Edits to a minibinder against a Cardinium protein

The surface this binder covers is a patch of strands bearing aromatic side chains, bordered by helices and loops. It belongs to a type I restriction enzyme R protein N-terminal domain-containing protein from Cardinium. The 93-residue binder meets it with an opening loop, its first helix and part of its third. Every structure and binding outcome here is computed, and none is measured.

Target, possibly one domain of the protein: MMQLTLPSFDYKTKQVLNKTYILDLVRKKYVLLTPEEWVRQHMLHYLIHYRSYPKGLCCLEKRIYNGMRYYRPDIMLCDKSGVTKMVVECKAPYIKLTHKTLGQMMQYNRQLMVNYLVVTNGITHFCWQWEQDLGCFQAINYIPIYQTCAMAR

Starting binder: MPEKPFNFENLSDENKLIFYAVFGDELLRRLQKLAKKVGEGDFKKAVIELTKAEKKLKKEPDLKKAIKKYKKLQKKLKKLFRELKKKLRRQKQ

The two are predicted to dock like this:
Amino acid sequence: MMQLTLPSFDYKTKQVLNKTYILDLVRKKYVLLTPEEWVRQHMLHYLIHYRSYPKGLCCLEKRIYNGMRYYRPDIMLCDKSGVTKMVVECKAPYIKLTHKTLGQMMQYNRQLMVNYLVVTNGITHFCWQWEQDLGCFQAINYIPIYQTCAMAR
Amino acid sequence: MPEKPFNFENLSDENKLIFYAVFGDELLRRLQKLAKKVGEGDFKKAVIELTKAEKKLKKEPDLKKAIKKYKKLQKKLKKLFRELKKKLRRQKQ
């Protein structure tokens, strides 16, 4: 698998026939190891172990309603009251993150009323924070630790 | 815990421009909607001129020059946004 710019960790894999599976850190089951899944598991590891997000408040690929359509973000991070505070979208490392793609993702996520949006392909990472005065996301130069994220608003 | 943030200053010039362009597009879209609600042609023309300016910056081959001009554009977009919101509030009273 491709080397990422995220901290490495002691991931667990197993082979079934000609396919490799990776242990999902949150759902605690083996899932097919794809390039996108490789990024997702590294992002989960980073959030949990480097930014102090509790595993129990990480939701993977859960449907949410934005007032118009159902979305299924890759990772949702909630506070203890169940309010979604951050959405993380993961792409395979070979997918170039372009202005058009990021703009579309930002527009879709605007309706979710989340405080933070992260988009990553495991090599290049973008993070935005909701700016109430402007009613849109502004670029920020960090992913907040859980305590900061949970207290946002 | 390592302090290795997703740091904007560590982004390449190309990726910094992506940050600015995404923000600019979103704010221009909102400005267009506000200018329509206010209904004054001068504001609509101002939004069109700023949209053209952003398109030119997206094609600028000198990335450092483009970043510098984008910072100035961002200030103009925010100023117009606040002006339009204030105008719209007065019209509703």

Each mutant is built from and compared with the working design, the best one so far. Edits always name binder residues.

1. What does E14→Q do, given that E14 forms a salt bridge with the target's K96? Predicted affinity holds about steady. Glutamine finds no lasting partner, so the bridge appears dispensable, as exposed charge pairs often are.

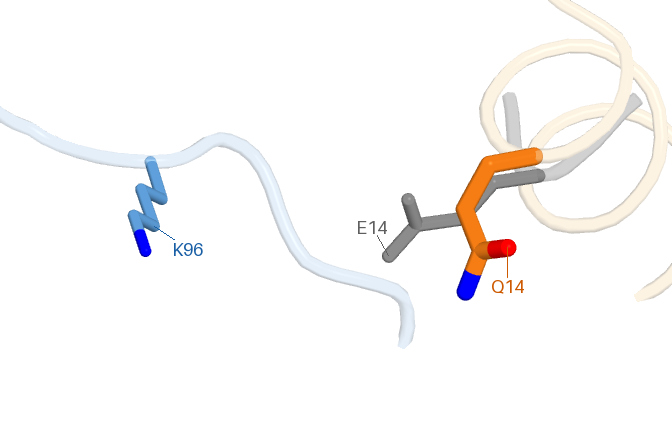
E14→Q beside the target's K96, with the old side chain gray, the new one orange and target residues blue. These views use one predicted model apiece and draw its polar contacts as dashes; the discussion ignores those that don't recur across predictions.

2. How does M1→G + N15→S fare, when M1 has no regular partner and N15 rests on the target's F126? The pair is expected to reduce affinity. The mutant cannot be placed reliably on the target. Serine may be too short to cover F126, but the two edits are not separated.

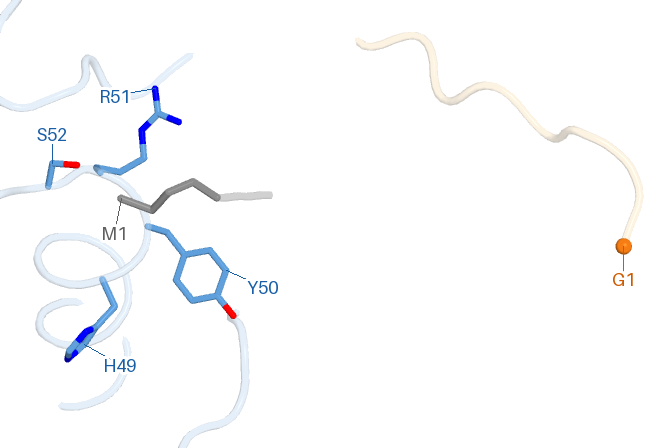
M1→G, overlaid on the earlier pose, near the target's H49, Y50, R51 and S52.

3. What follows from P2→Q + F6→M, where P2 makes no stable contact and F6 nestles among the target's M43, Y46, H125, Y142 and I143? The model sees little change in binding. Q2 stays free and M6 keeps only H125, while binder V22 gains the target's W128. The contacts do not explain why so much lost packing is tolerated.

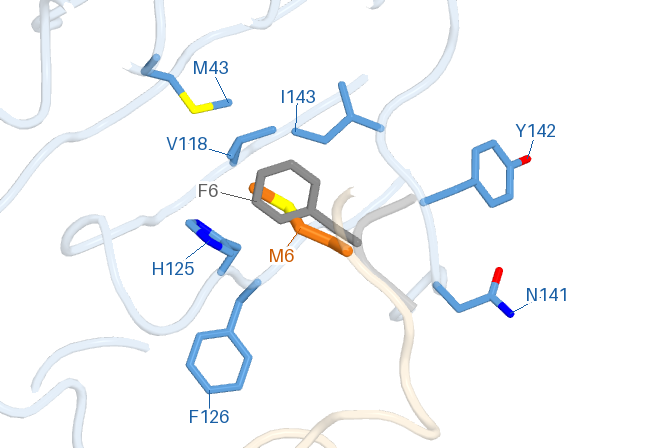
F6→M among the target's M43, H125, Y142 and I143.

4. Does K4→M matter at a loop position with no consistent target contact? Predicted affinity is essentially unchanged. Methionine only grazes the target's Y46 and R51, probably burying too little surface to count.

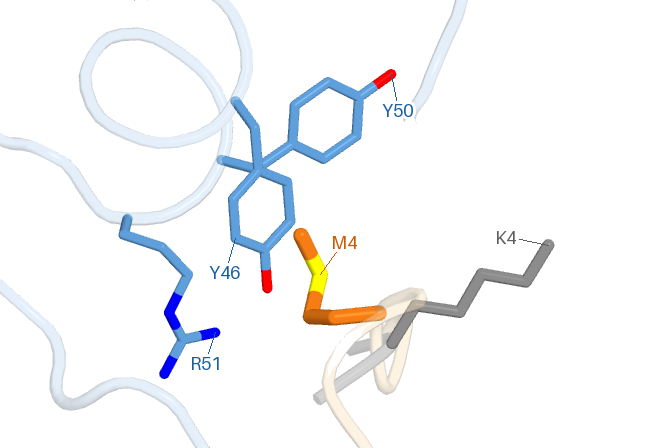
K4→M near the target's Y46, Y50 and R51.

5. What about K16→R + Q74→K, at two helical positions that lack regular target partners? The mutant is about as likely to bind, by the model. R16 remains unengaged and K74 just brushes the target's Q138, so neither seems to add much.

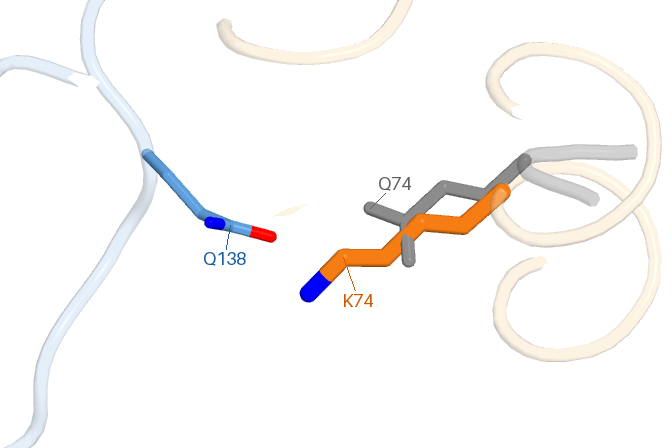
Q74→K beside the target's Q138.

6. What happens with A21→P, where alanine lies against the target's H99? Predicted affinity falls sharply, and no dependable bound arrangement emerges. Proline cannot donate a backbone hydrogen bond and probably distorts the first helix, which carries much of the interface.

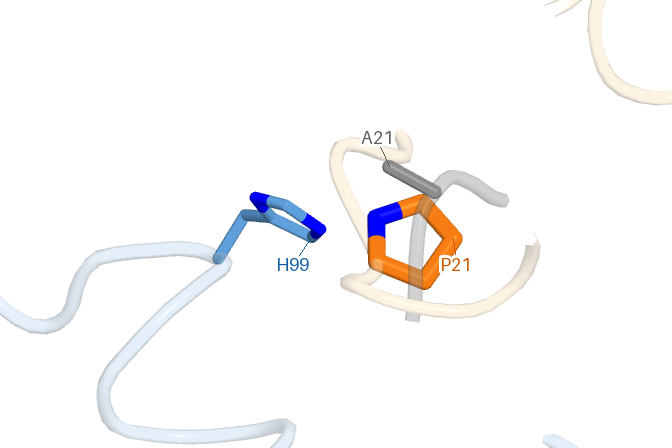
A21→P, overlaid on the earlier pose, beside the target's H99.

7. How does F23→W play out, with F23 touching the target's L134, C136 and Q138? Expected affinity stays level. Tryptophan keeps Q138 and hydrogen-bonds to the backbone of the target's F137, but loses L134 and C136. The gain and losses may cancel.

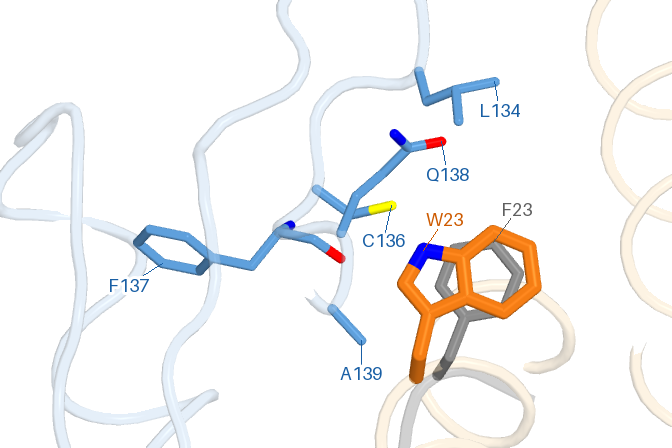
F23→W among the target's L134, C136, F137 and Q138.

8. What is the effect of D25→G, given the hydrogen bond from D25 to the target's H99? The mutant is less likely to bind, by the model, and its position on the target is uncertain. Glycine has no side chain to make that bond and may also loosen the helix.

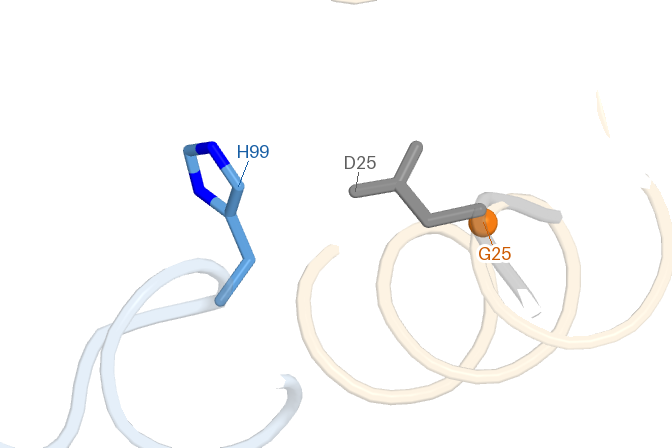
D25→G beside the target's H99.

9. What does M1→G + P5→L bring, when M1 is unengaged and P5 only skims the target's Y46? The pair is expected to enhance affinity, and this mutant becomes the working design. G1 stays free, L5 settles against the target's L6, P7 and Y46, and binder P2 gains a backbone hydrogen bond to Y46. Leucine covering this nonpolar patch is a plausible reason, though neither edit is tested alone. The result also shifts suspicion in mutant 2 toward N15→S.

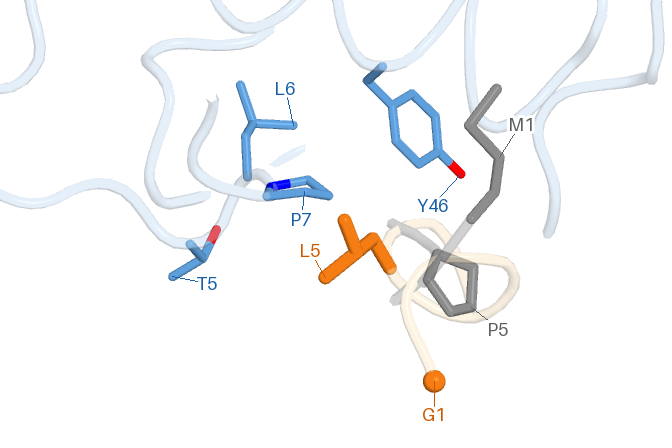
P5→L + M1→G, with the old binder overlaid on the new pose, near the target's T5, L6, P7 and Y46.

10. Where does F23→S lead, with F23 now against the target's L134, F137 and Q138? Predicted affinity rises greatly, making this the working design. S23 hydrogen-bonds to the target's W128 and the backbone of A139, and forms a backbone hydrogen bond with Q138. Binder F6 and F19 also reach the target's C127. A small polar residue may let the helix sit closer and satisfy the strands' polar groups better than either large ring does.

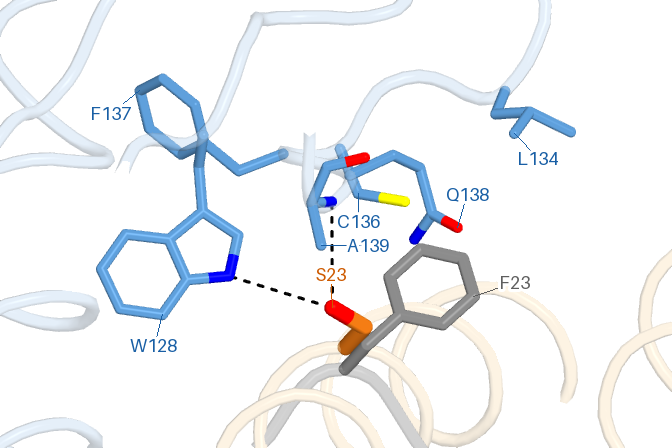
F23→S among the target's W128, L134, Q138 and A139.

11. How does D25→G + R29→W do, where D25 bonds to the target's H99 and R29 lies against the target's like-charged R110? Predicted affinity falls. W29 touches R110 and C136 of the target without that repulsion, but G25 loses H99 and binder F6 loses some packing. Since D25→G was unfavorable alone, it may account for the drop, leaving the value of W29 unknown.

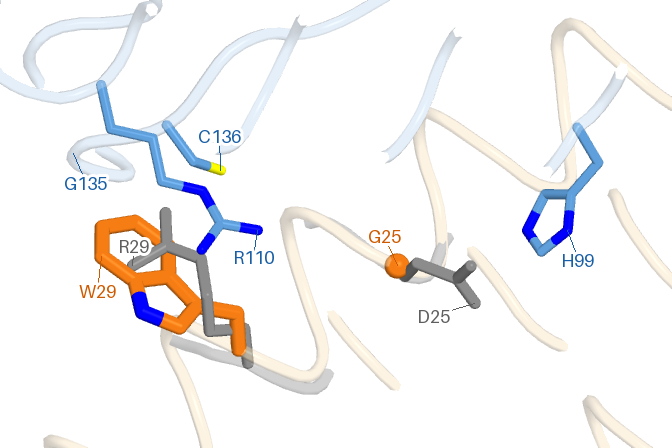
R29→W + D25→G near the target's H99, R110 and C136.

12. What comes of D25→H, another edit to the hydrogen-bond partner of the target's H99? It is expected to reduce affinity. H25 holds no lasting contact, and binder V22 slips off the target's L102. Glycine and histidine both give up the H99 bond, which suggests that aspartate's short, negative side chain suits this spot.

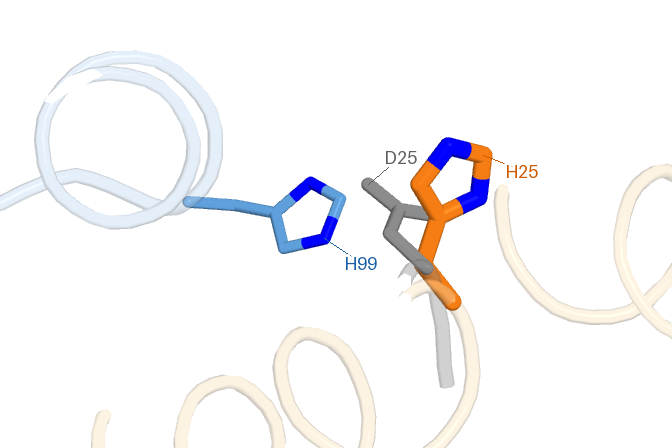
D25→H beside the target's H99.

13. What does N15→W + E26→L do, when N15 touches the target's F126 and E26 meets the target's M106 and C136 while salt-bridging R110? The mutant is far less likely to bind, by the model, which finds no convincing placement for it. Tryptophan may crowd F126, and leucine cannot pair with R110. Either edit, or both, could be responsible.

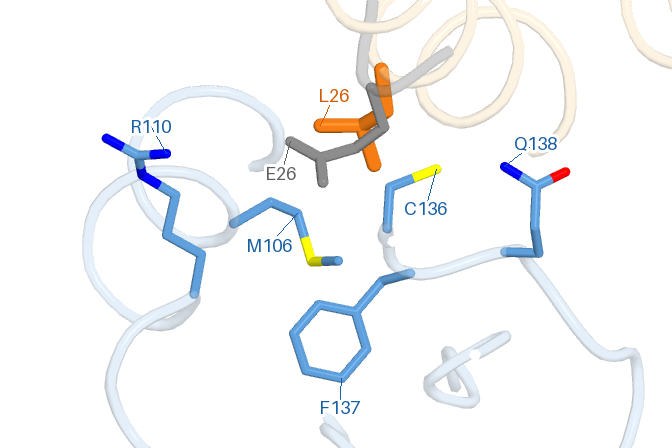
E26→L near the target's M106, R110 and C136.

14. What changes with F8→I, where F8 makes only glancing contact with the target's N141? Predicted affinity rises, and the mutant takes over as the working design. I8 sits more firmly against N141, while binder I18 gains the target's H99 and binder Q74 hydrogen-bonds to the target's Q138. The compact, branched side chain may fit this edge better than a ring.

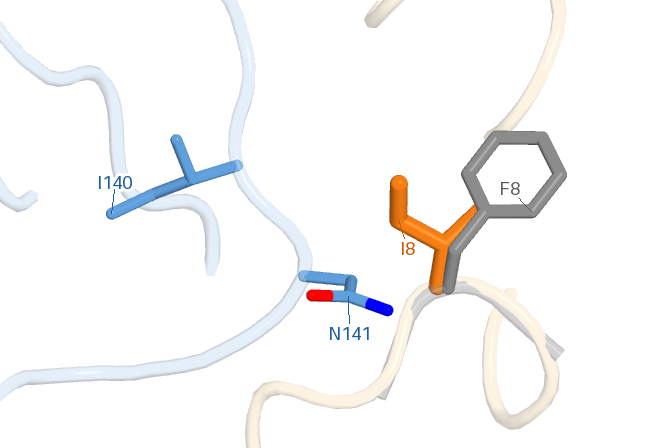
F8→I beside the target's I140 and N141.

15. How does F81→V turn out, given that F81 leans on the target's L134? The model expects much the same affinity. Valine still reaches L134 as neighboring contacts reshuffle, so a smaller nonpolar group seems sufficient.

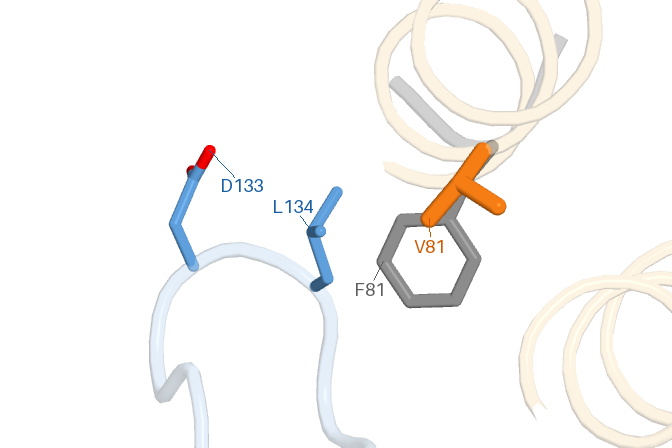
F81→V beside the target's D133 and L134.

16. What results from F19→A, when F19 spans the target's F126, C127, W128, A139 and I140? Predicted affinity hardly moves. Alanine retains only F126, but binder I8 picks up A139 and I140, and binder I18 reaches F126. These neighbors may compensate for the missing ring.

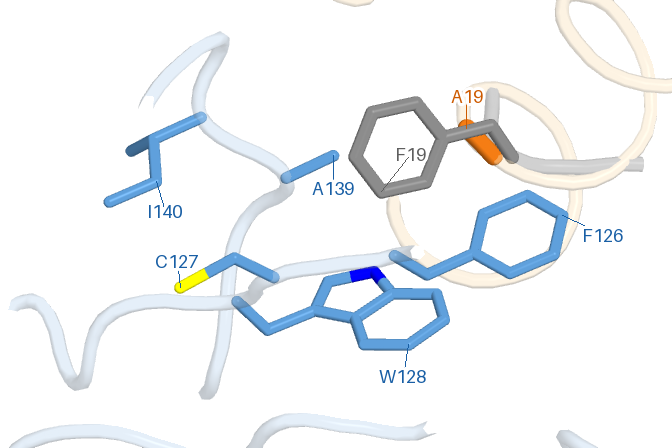
F19→A among the target's F126, C127, W128, A139 and I140.

17. What is the effect of I18→T, with I18 against the target's T98 and H99? Binding is about equally likely, by the model. Threonine keeps H99 and lets go of T98, suggesting that this contact contributes little.

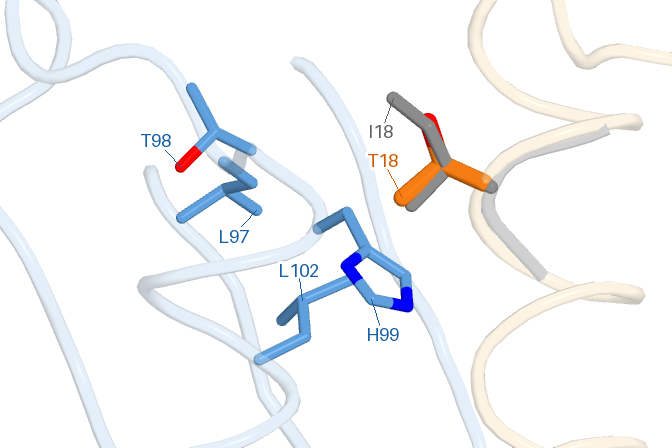
I18→T near the target's T98 and H99.

The best design overall is mutant 14, carrying M1→G + P5→L + F8→I + F23→S. Its interface is modelled with confidence, and it is predicted to be far more likely to bind than the starting design.

Final binder: GPEKLFNIENLSDENKLIFYAVSGDELLRRLQKLAKKVGEGDFKKAVIELTKAEKKLKKEPDLKKAIKKYKKLQKKLKKLFRELKKKLRRQKQ

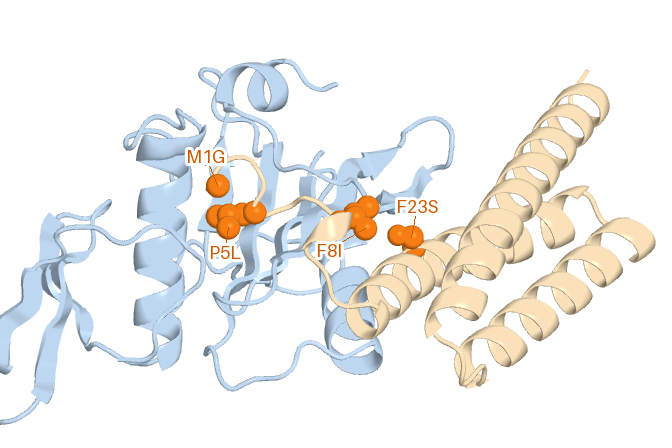
The whole final complex, with the target pale blue, the binder pale orange and side chains that differ from the start as orange spheres.

Against this target, the predictions favor an intact first helix with well-placed polar groups: serine at binder position 23, bonding to the target's W128, Q138 and A139, and aspartate at 25, facing the target's H99. Keeping binder N15 against the target's F126 and binder E26 paired with the target's R110 also looks prudent, though both were changed only alongside other edits. In the opening loop, the predictions favor isoleucine at 8 beside the target's N141, and leucine at 5 on the target's L6 and Y46, tested only together with glycine at 1.

Binder F6 and F19 cover broad nonpolar patches, yet smaller side chains are tolerated there, as at 81, with little predicted change. The predictions argue against proline at 21 and glycine or histidine at 25, and prefer the smaller residues to aromatic rings at 8 and 23.